A tyrosine on a helix, surrounded by hydrophobic and charged neighbours, marks this site on the target, a bacterial hydrogenase formation chaperone of the HypC/HybG/HupF family. All structures and outcomes here come from a prediction model rather than measurement, and real binding may differ.

Target: MCMAIPSQIRSIDGVNATVECFGVSRVVNLMLLPEPAAVGDYVIVQAGGFAMEKLEPADALEALDYFARVLVEP

Starting nanobody: QVQLQESGGGLVQPGGSLRLSCAASGDVDSIKILGWYRQSPGKQRELVATILSSGKTLHVYSVKGRFTISRENAKNAWYLQMNSLKPEDTGVYYCHAYDSRGSQSWGQGTQVTVSS

Here is the predicted structure of the unmutated complex.
Amino acid sequence: MCMAIPSQIRSIDGVNATVECFGVSRVVNLMLLPEPAAVGDYVIVQAGGFAMEKLEPADALEALDYFARVLVEP
Amino acid sequence: QVQLQESGGGLVQPGGSLRLSCAASGDVDSIKILGWYRQSPGKQRELVATILSSGKTLHVYSVKGRFTISRENAKNAWYLQMNSLKPEDTGVYYCHAYDSRGSQSWGQGTQVTVSS
């Protein structure tokens, strides 16, 4: 499972967040993130469903555009 | 167009290190993003690491902390430093460039074999 693709936080409930990646939503745990999270932030989610890192919006958008062209199958 | 050539692959024991190089030629100023990918027999090619136009690097979970992608701006060369190699890292490693026009280029691949 490729975990380098950024996901965007759509909602937060306690220590959990609903994130979206290429139209697919999932719930991830925020406890390992080293900084506060907010709705709209982009995060890298690792195996086991933990958000590990926030990305600057410009980097996240560039990465999503790149991965949409290279990795996401039609 | 951009042409890419990988080098530095080989046979190494578990726990060992290799440094892969990707040399770019042609319209190298157009390159925005470069990535390293690998393919094991019978499996799909998978991302290993990428470096974005800002210089931000992304590594997949299975290699984070062990592999480091880097760029040498003056030489139009990219590297993948691979430490603490494991048998599951065995595969053909490809570099990939994505340019400002949305075009992609792949190298021909370099074999990495991690075995006792």

Numbering runs sequentially along each chain, not by an antibody scheme. The tyrosine is the target's Y66, initially met by the binder's I33, Y37, H96 and Y98. Every mutation is in the binder, and each mutant is compared with the working design, the best so far.

## Mutant 1

Changing I to A at position 33 and G to A at 35 in CDR1, with S to N at 53 in CDR2, is predicted to diminish binding. Both alanines touch target Y66, but position 33 loses target E62, and N53 keeps only the backbone hydrogen bond to it. Either loss could matter.

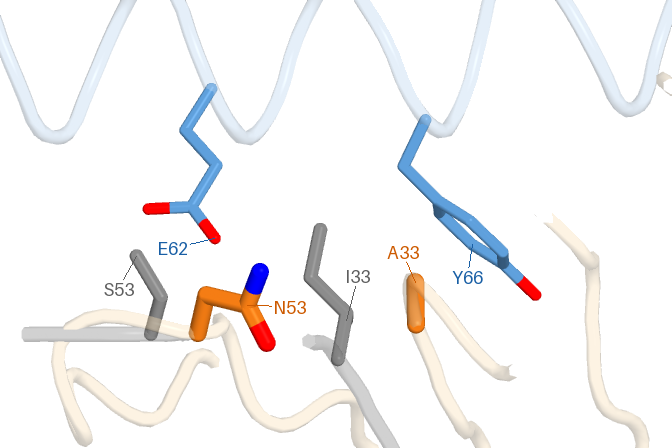
I to A at 33 and S to N at 53 near target E62 and Y66, with old side chains gray, new ones orange and target residues blue. The close-ups each come from a single predicted structure, whose polar contacts are dashed; only those that persist from model to model count as bonds in the text.

## Mutant 2

G to S at position 102, in CDR3, leaves predicted binding about the same. Like the glycine, the serine only grazes target R69, and it is not kept.

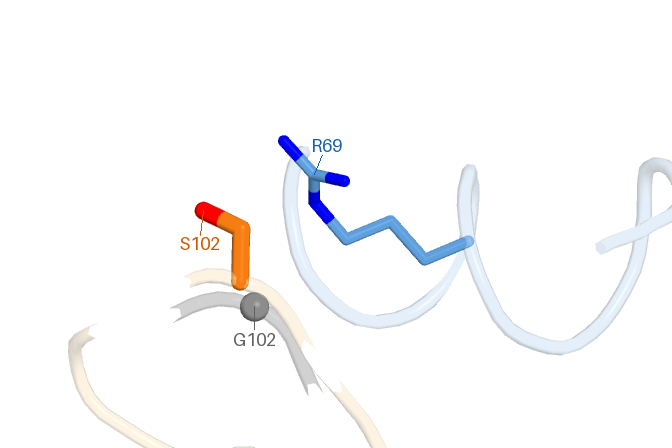
G to S at 102 beside target R69.

## Mutant 3

With T to Q at position 50, L to K at 52 and Y to S at 98, the mutant scores far below the working design and cannot be placed reliably. Binder L52 had rested on target D59 and A63, Y98 on Y66 and R69, and T50 had brushed Y66 and F67. Losing two packing side chains may explain it.

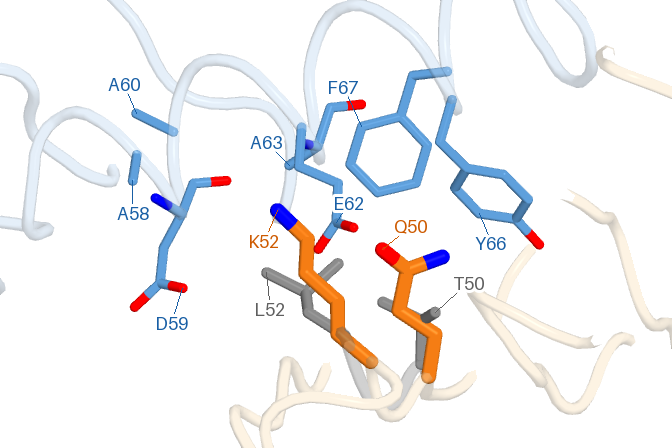
L to K at 52 and T to Q at 50, overlaid on the earlier pose near target D59, A63, Y66 and F67.

## Mutant 4

K to R at position 56, in CDR2, makes no clear difference to predicted binding. Arginine preserves the salt bridge to target E53 and the contact with D59, and adds L55. Either positive side chain seems to serve, and lysine stays.

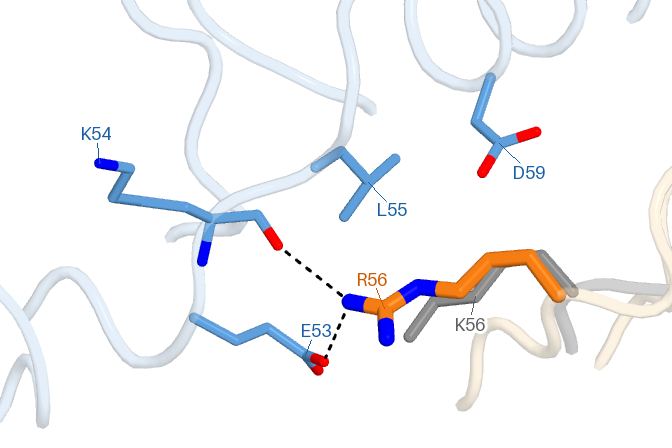
K to R at 56 with target E53, L55 and D59.

## Mutant 5

Combining L to F at position 52, K to N at 56 and L to M at 58 is expected to give a much weaker binder. No dependable pose emerges. The mutations remove the charge facing target E53 and reshape the packing against A63, L55 and F67, but their effects cannot be separated.

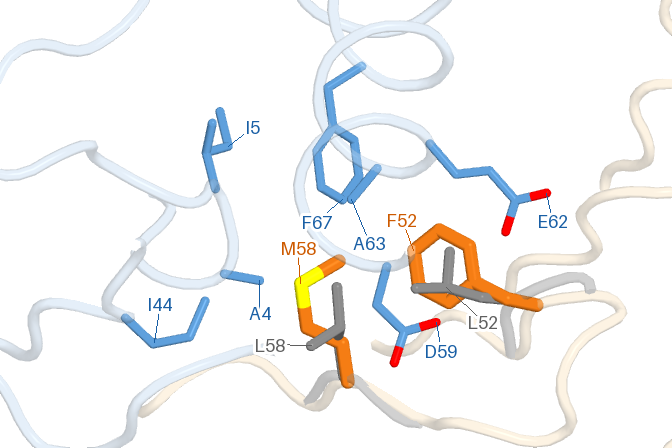
L to M at 58 and L to F at 52, overlaid on the earlier pose near target I44, D59, A63 and F67.

## Mutant 6

G to H at position 35 with G to Y at 102 scores far below the working design, and the pose is uncertain. The glycines lay just within reach of target Y66 and R69, respectively, so there may be no room for a ring at one or both positions.

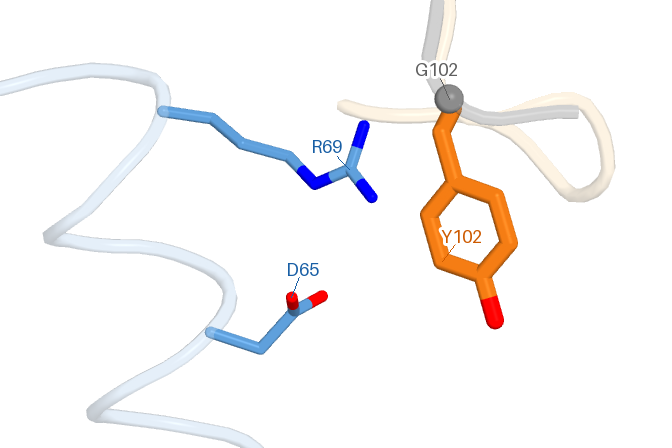
G to Y at 102, overlaid on the earlier pose near target D65 and R69.

## Mutant 7

Together, K to R at position 56, L to I at 58 and Q to L at 104 are predicted to boost binding, and all are carried forward. Binder R56 keeps the bridge to target E53 and hydrogen-bonds to the K54 backbone. Position 58 shifts from target L55 and F67 to I44. In CDR3, L104 trades a hydrogen bond to the target's R69 backbone for packing along R69, V70 and E73. Since arginine alone changed little, the hydrophobic mutations are the likelier contributors.

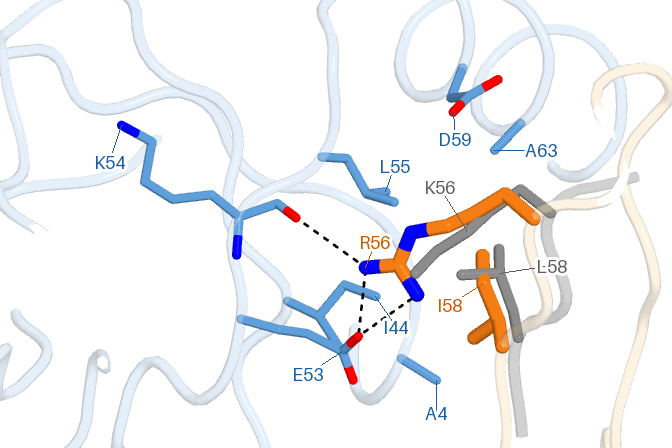
K to R at 56 and L to I at 58 with target I44, E53, K54 and L55.

## Mutant 8

Y to M at position 98 with L to F at 104 scores level with the working design, and neither is adopted. Methionine holds target Y66 but lets go of D65 and R69. Phenylalanine keeps the leucine's contacts and adds Y66, perhaps offsetting that loss.

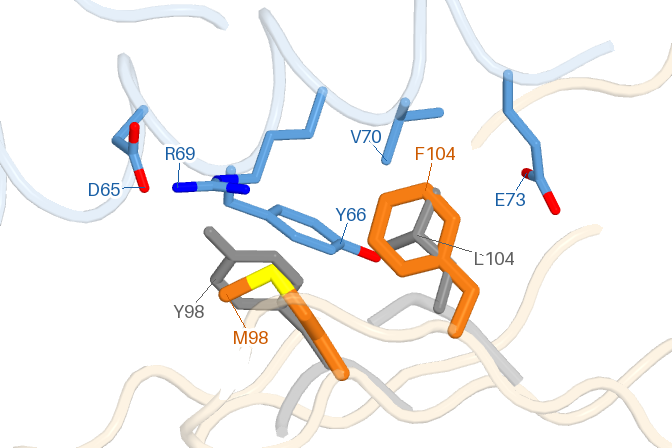
L to F at 104 and Y to M at 98 with target D65, Y66, R69, V70 and E73.

## Mutant 9

With D to H at position 29 and G to S at 102, the mutant is expected to be a stronger binder and becomes the working design. Serine packs against target R69 and hydrogen-bonds to it, replacing the glycine's backbone bond. Position 29, in CDR1, has no lasting contact either way, though removing an acid may suit this acidic site. Serine did little earlier, so the credit is uncertain.

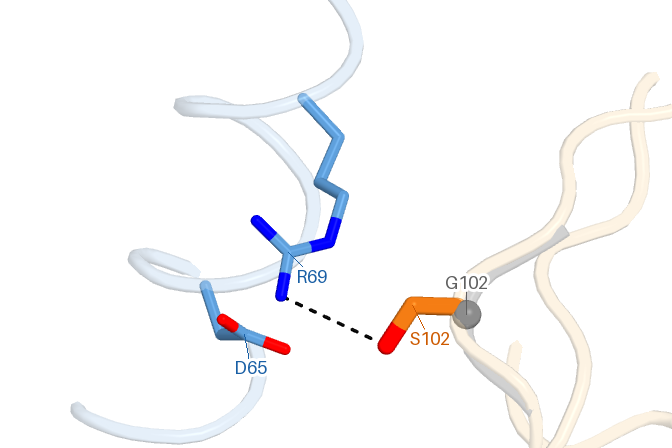
G to S at 102 with target D65 and R69.

## Mutant 10

R to A at position 56 leaves predicted binding essentially unchanged. The salt bridge to target E53, the bond to K54 and the packing on L55 all disappear, suggesting that they contribute little overall. Arginine nevertheless stays.

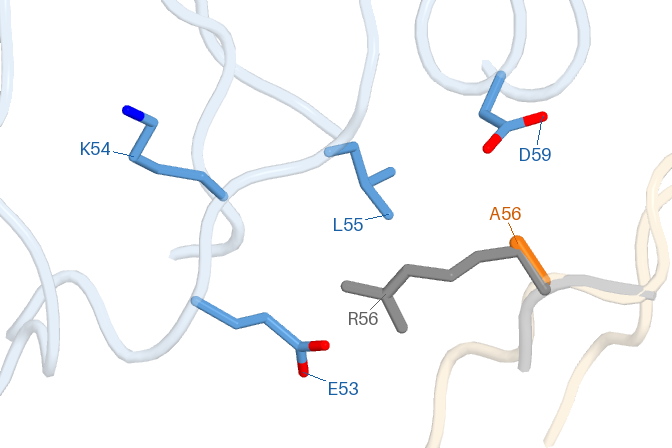
R to A at 56 with target E53, K54, L55 and D59.

## Mutant 11

The combination of T to S at position 50, R to D at 56 and S to P at 102 is predicted to diminish binding sharply, leaving no trustworthy pose. As alanine is tolerated at 56, the lost salt bridge is an unlikely cause. Aspartate may instead repel target E53 and D59, or proline may distort CDR3 beside target R69.

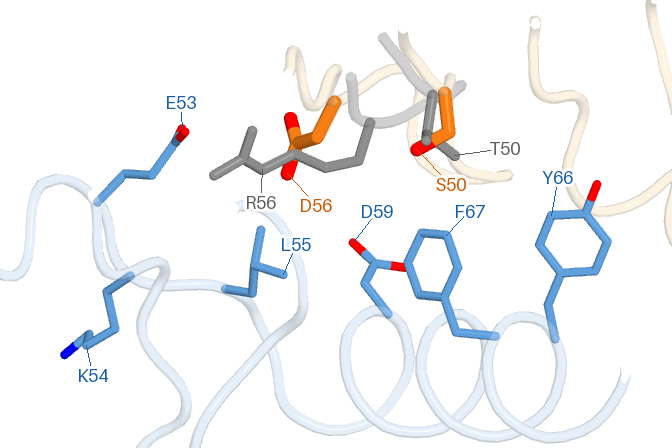
R to D at 56 and T to S at 50 with target E53, D59, Y66 and F67.

## Mutant 12

Y to W at position 98 is expected to make a weaker binder. Tryptophan still lies against target Y66 and R69, but the tyrosine's hydrogen bonds to D65 and R69 are gone. Binder L104 also loses target Y66 and V70, so the larger ring may disturb its neighbours.

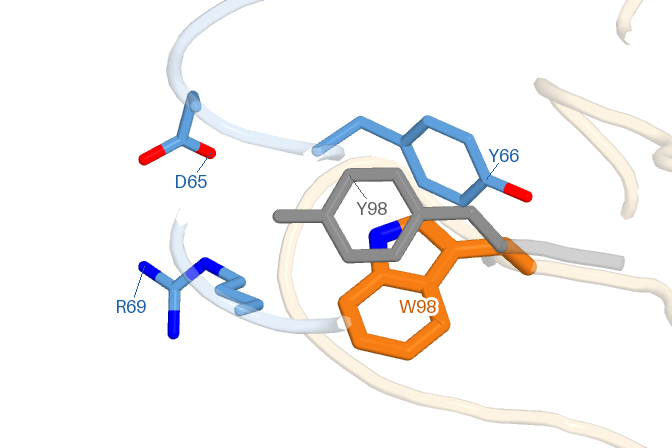
Y to W at 98 with target D65, Y66 and R69.

## Mutant 13

L to I at position 104 scores below the working design. Isoleucine keeps target R69 and V70 but misses Y66 and E73, which the leucine now reaches. Branching closer to the backbone seems to fit this stretch of helix less well.

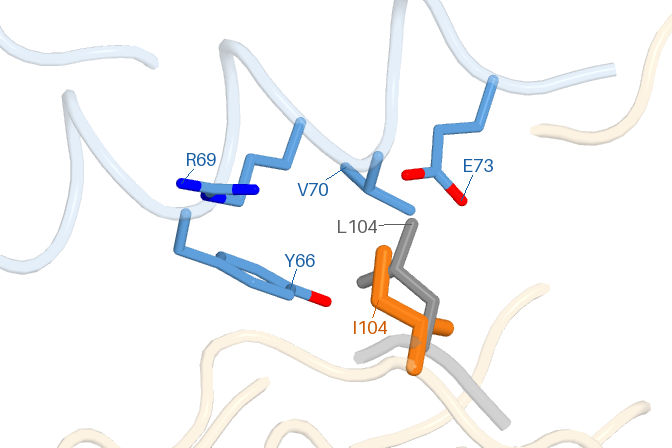
L to I at 104 with target Y66, R69, V70 and E73.

## Mutant 14

Pairing K to Y at position 32 with L to K at 52 is expected to yield a far weaker binder. Its placement is unreliable. Binder K32 had only skimmed target E62, whereas L52 sat on D59 and A63. Lysine at 52 also featured in mutant 3, hinting that nonpolar packing matters here despite the nearby acids.

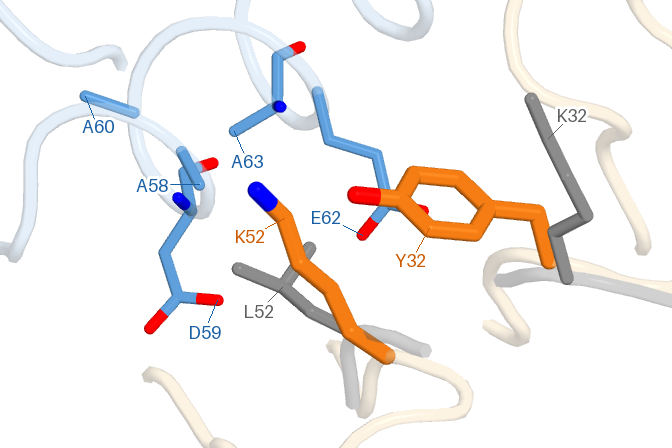
L to K at 52 and K to Y at 32, overlaid on the earlier pose near target D59, E62 and A63.

## Mutant 15

G to N at position 35, H to V at 59 and L to F at 104 together score about even with the working design and are set aside. Asparagine gains a hydrogen bond to target Y66, while position 59 loses its backbone bond to target Q46. Phenylalanine covers the same residues as leucine. Gain and loss may cancel.

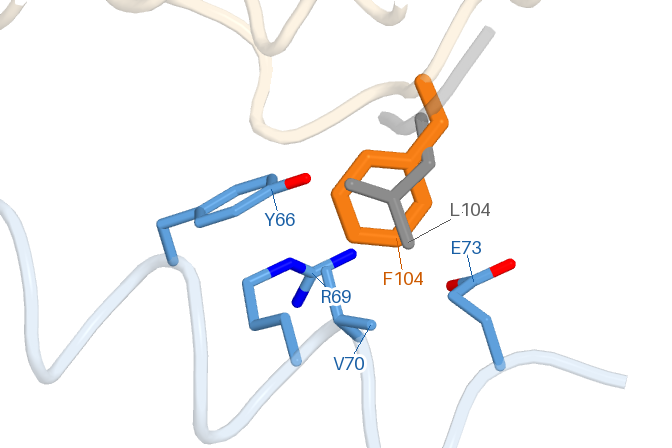
L to F at 104 with target Y66, R69, V70 and E73.

## Mutant 16

Changing L to N at position 52, T to I at 57 and L to V at 104 is predicted to diminish binding greatly. Asparagine swaps packing for hydrogen bonds to target D59 and E62, while binder S53 and S54 lose theirs to those acids. Valine reaches only target E73, and position 57 stays marginal. Both leucine replacements are plausible causes.

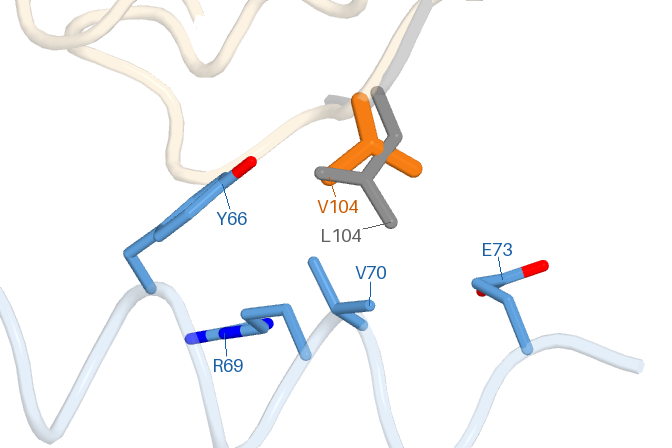
L to V at 104 with target Y66, R69, V70 and E73.

## Mutant 17

With L to H at position 104, the mutant is expected to be a weaker binder. Histidine makes no persistent contact where leucine spanned target Y66, R69, V70 and E73. Its polar ring probably suits this surface poorly.

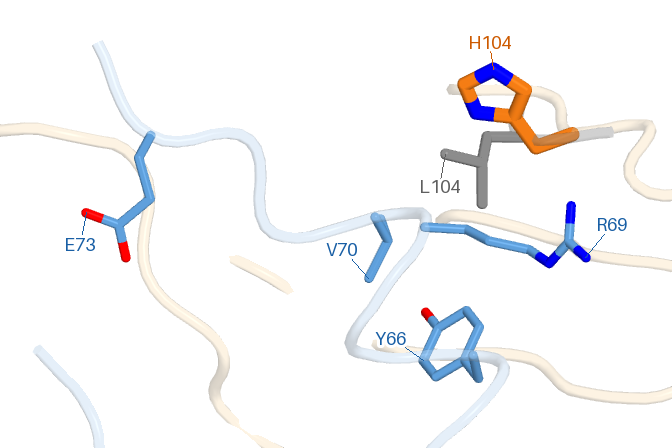
L to H at 104 with target Y66, R69, V70 and E73.

## Mutant 18

I to V at position 33 scores above the working design and is adopted. The smaller valine retains target E62 and Y66. Binder H96 gains a hydrogen bond to target E73, while Y98 and S102 lose theirs to R69. These contacts do not clearly explain the improvement.

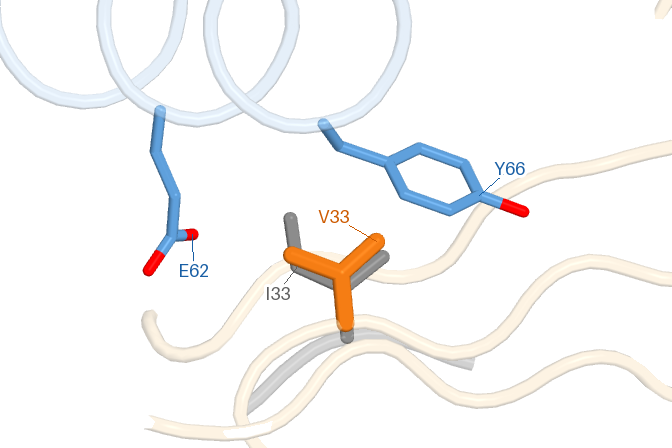
I to V at 33 with target E62 and Y66.

## Mutant 19

H to K at position 59 with Y to R at 98 is predicted to diminish binding. Lysine keeps the backbone bond to target Q46. Arginine forms a salt bridge with target D65, but leaves Y66 and brings positive charge close to R69, which may outweigh the new bridge.

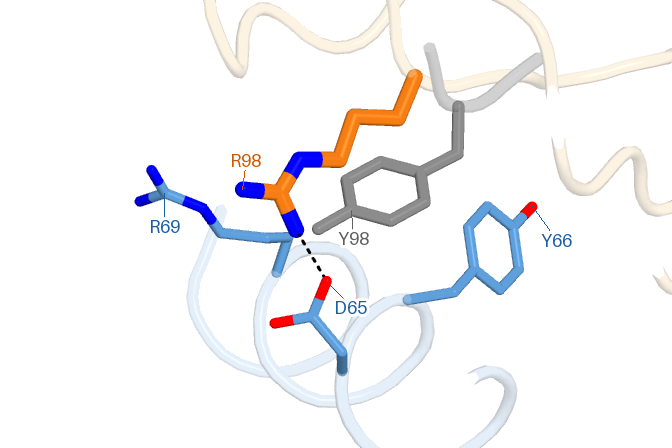
Y to R at 98 with target D65, Y66 and R69.

## The final design

Mutant 18 is the best overall, scoring far above the start with a confidently predicted interface. It carries H29, V33, R56, I58, S102 and L104.

Final sequence: QVQLQESGGGLVQPGGSLRLSCAASGDVHSIKVLGWYRQSPGKQRELVATILSSGRTIHVYSVKGRFTISRENAKNAWYLQMNSLKPEDTGVYYCHAYDSRSSLSWGQGTQVTVSS

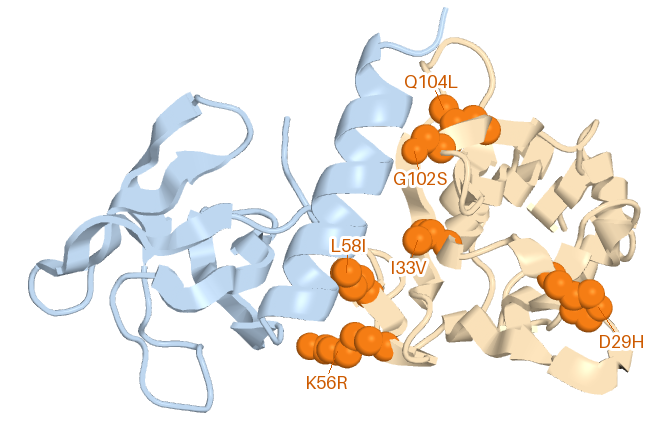
The final complex, with the target pale blue, the binder pale orange and side chains that differ from the start as orange spheres.

The predictions favor a close fit around target Y66, supplied by binder V33, Y37, H96 and Y98. Tyrosine at 98 combines ring packing with a hydrogen bond to target D65. Position 104 prefers a hydrophobic side chain that reaches from target Y66 to E73: leucine, or possibly phenylalanine, which was tried only in combinations.

In CDR2, the favored arrangement is leucine at 52 against target D59 and A63, serines at 53 and 54 bonding to E62 and D59, and isoleucine at 58 against A4, I44 and L55. Position 56 accepts lysine, arginine or alanine, so its salt bridge appears optional.

The clearest mutations to avoid are tryptophan at 98 and isoleucine or histidine at 104. On evidence from combined mutations only, the predictions also argue against replacing L52, an acid at 56, arginine at 98, and rings at 35 or 102.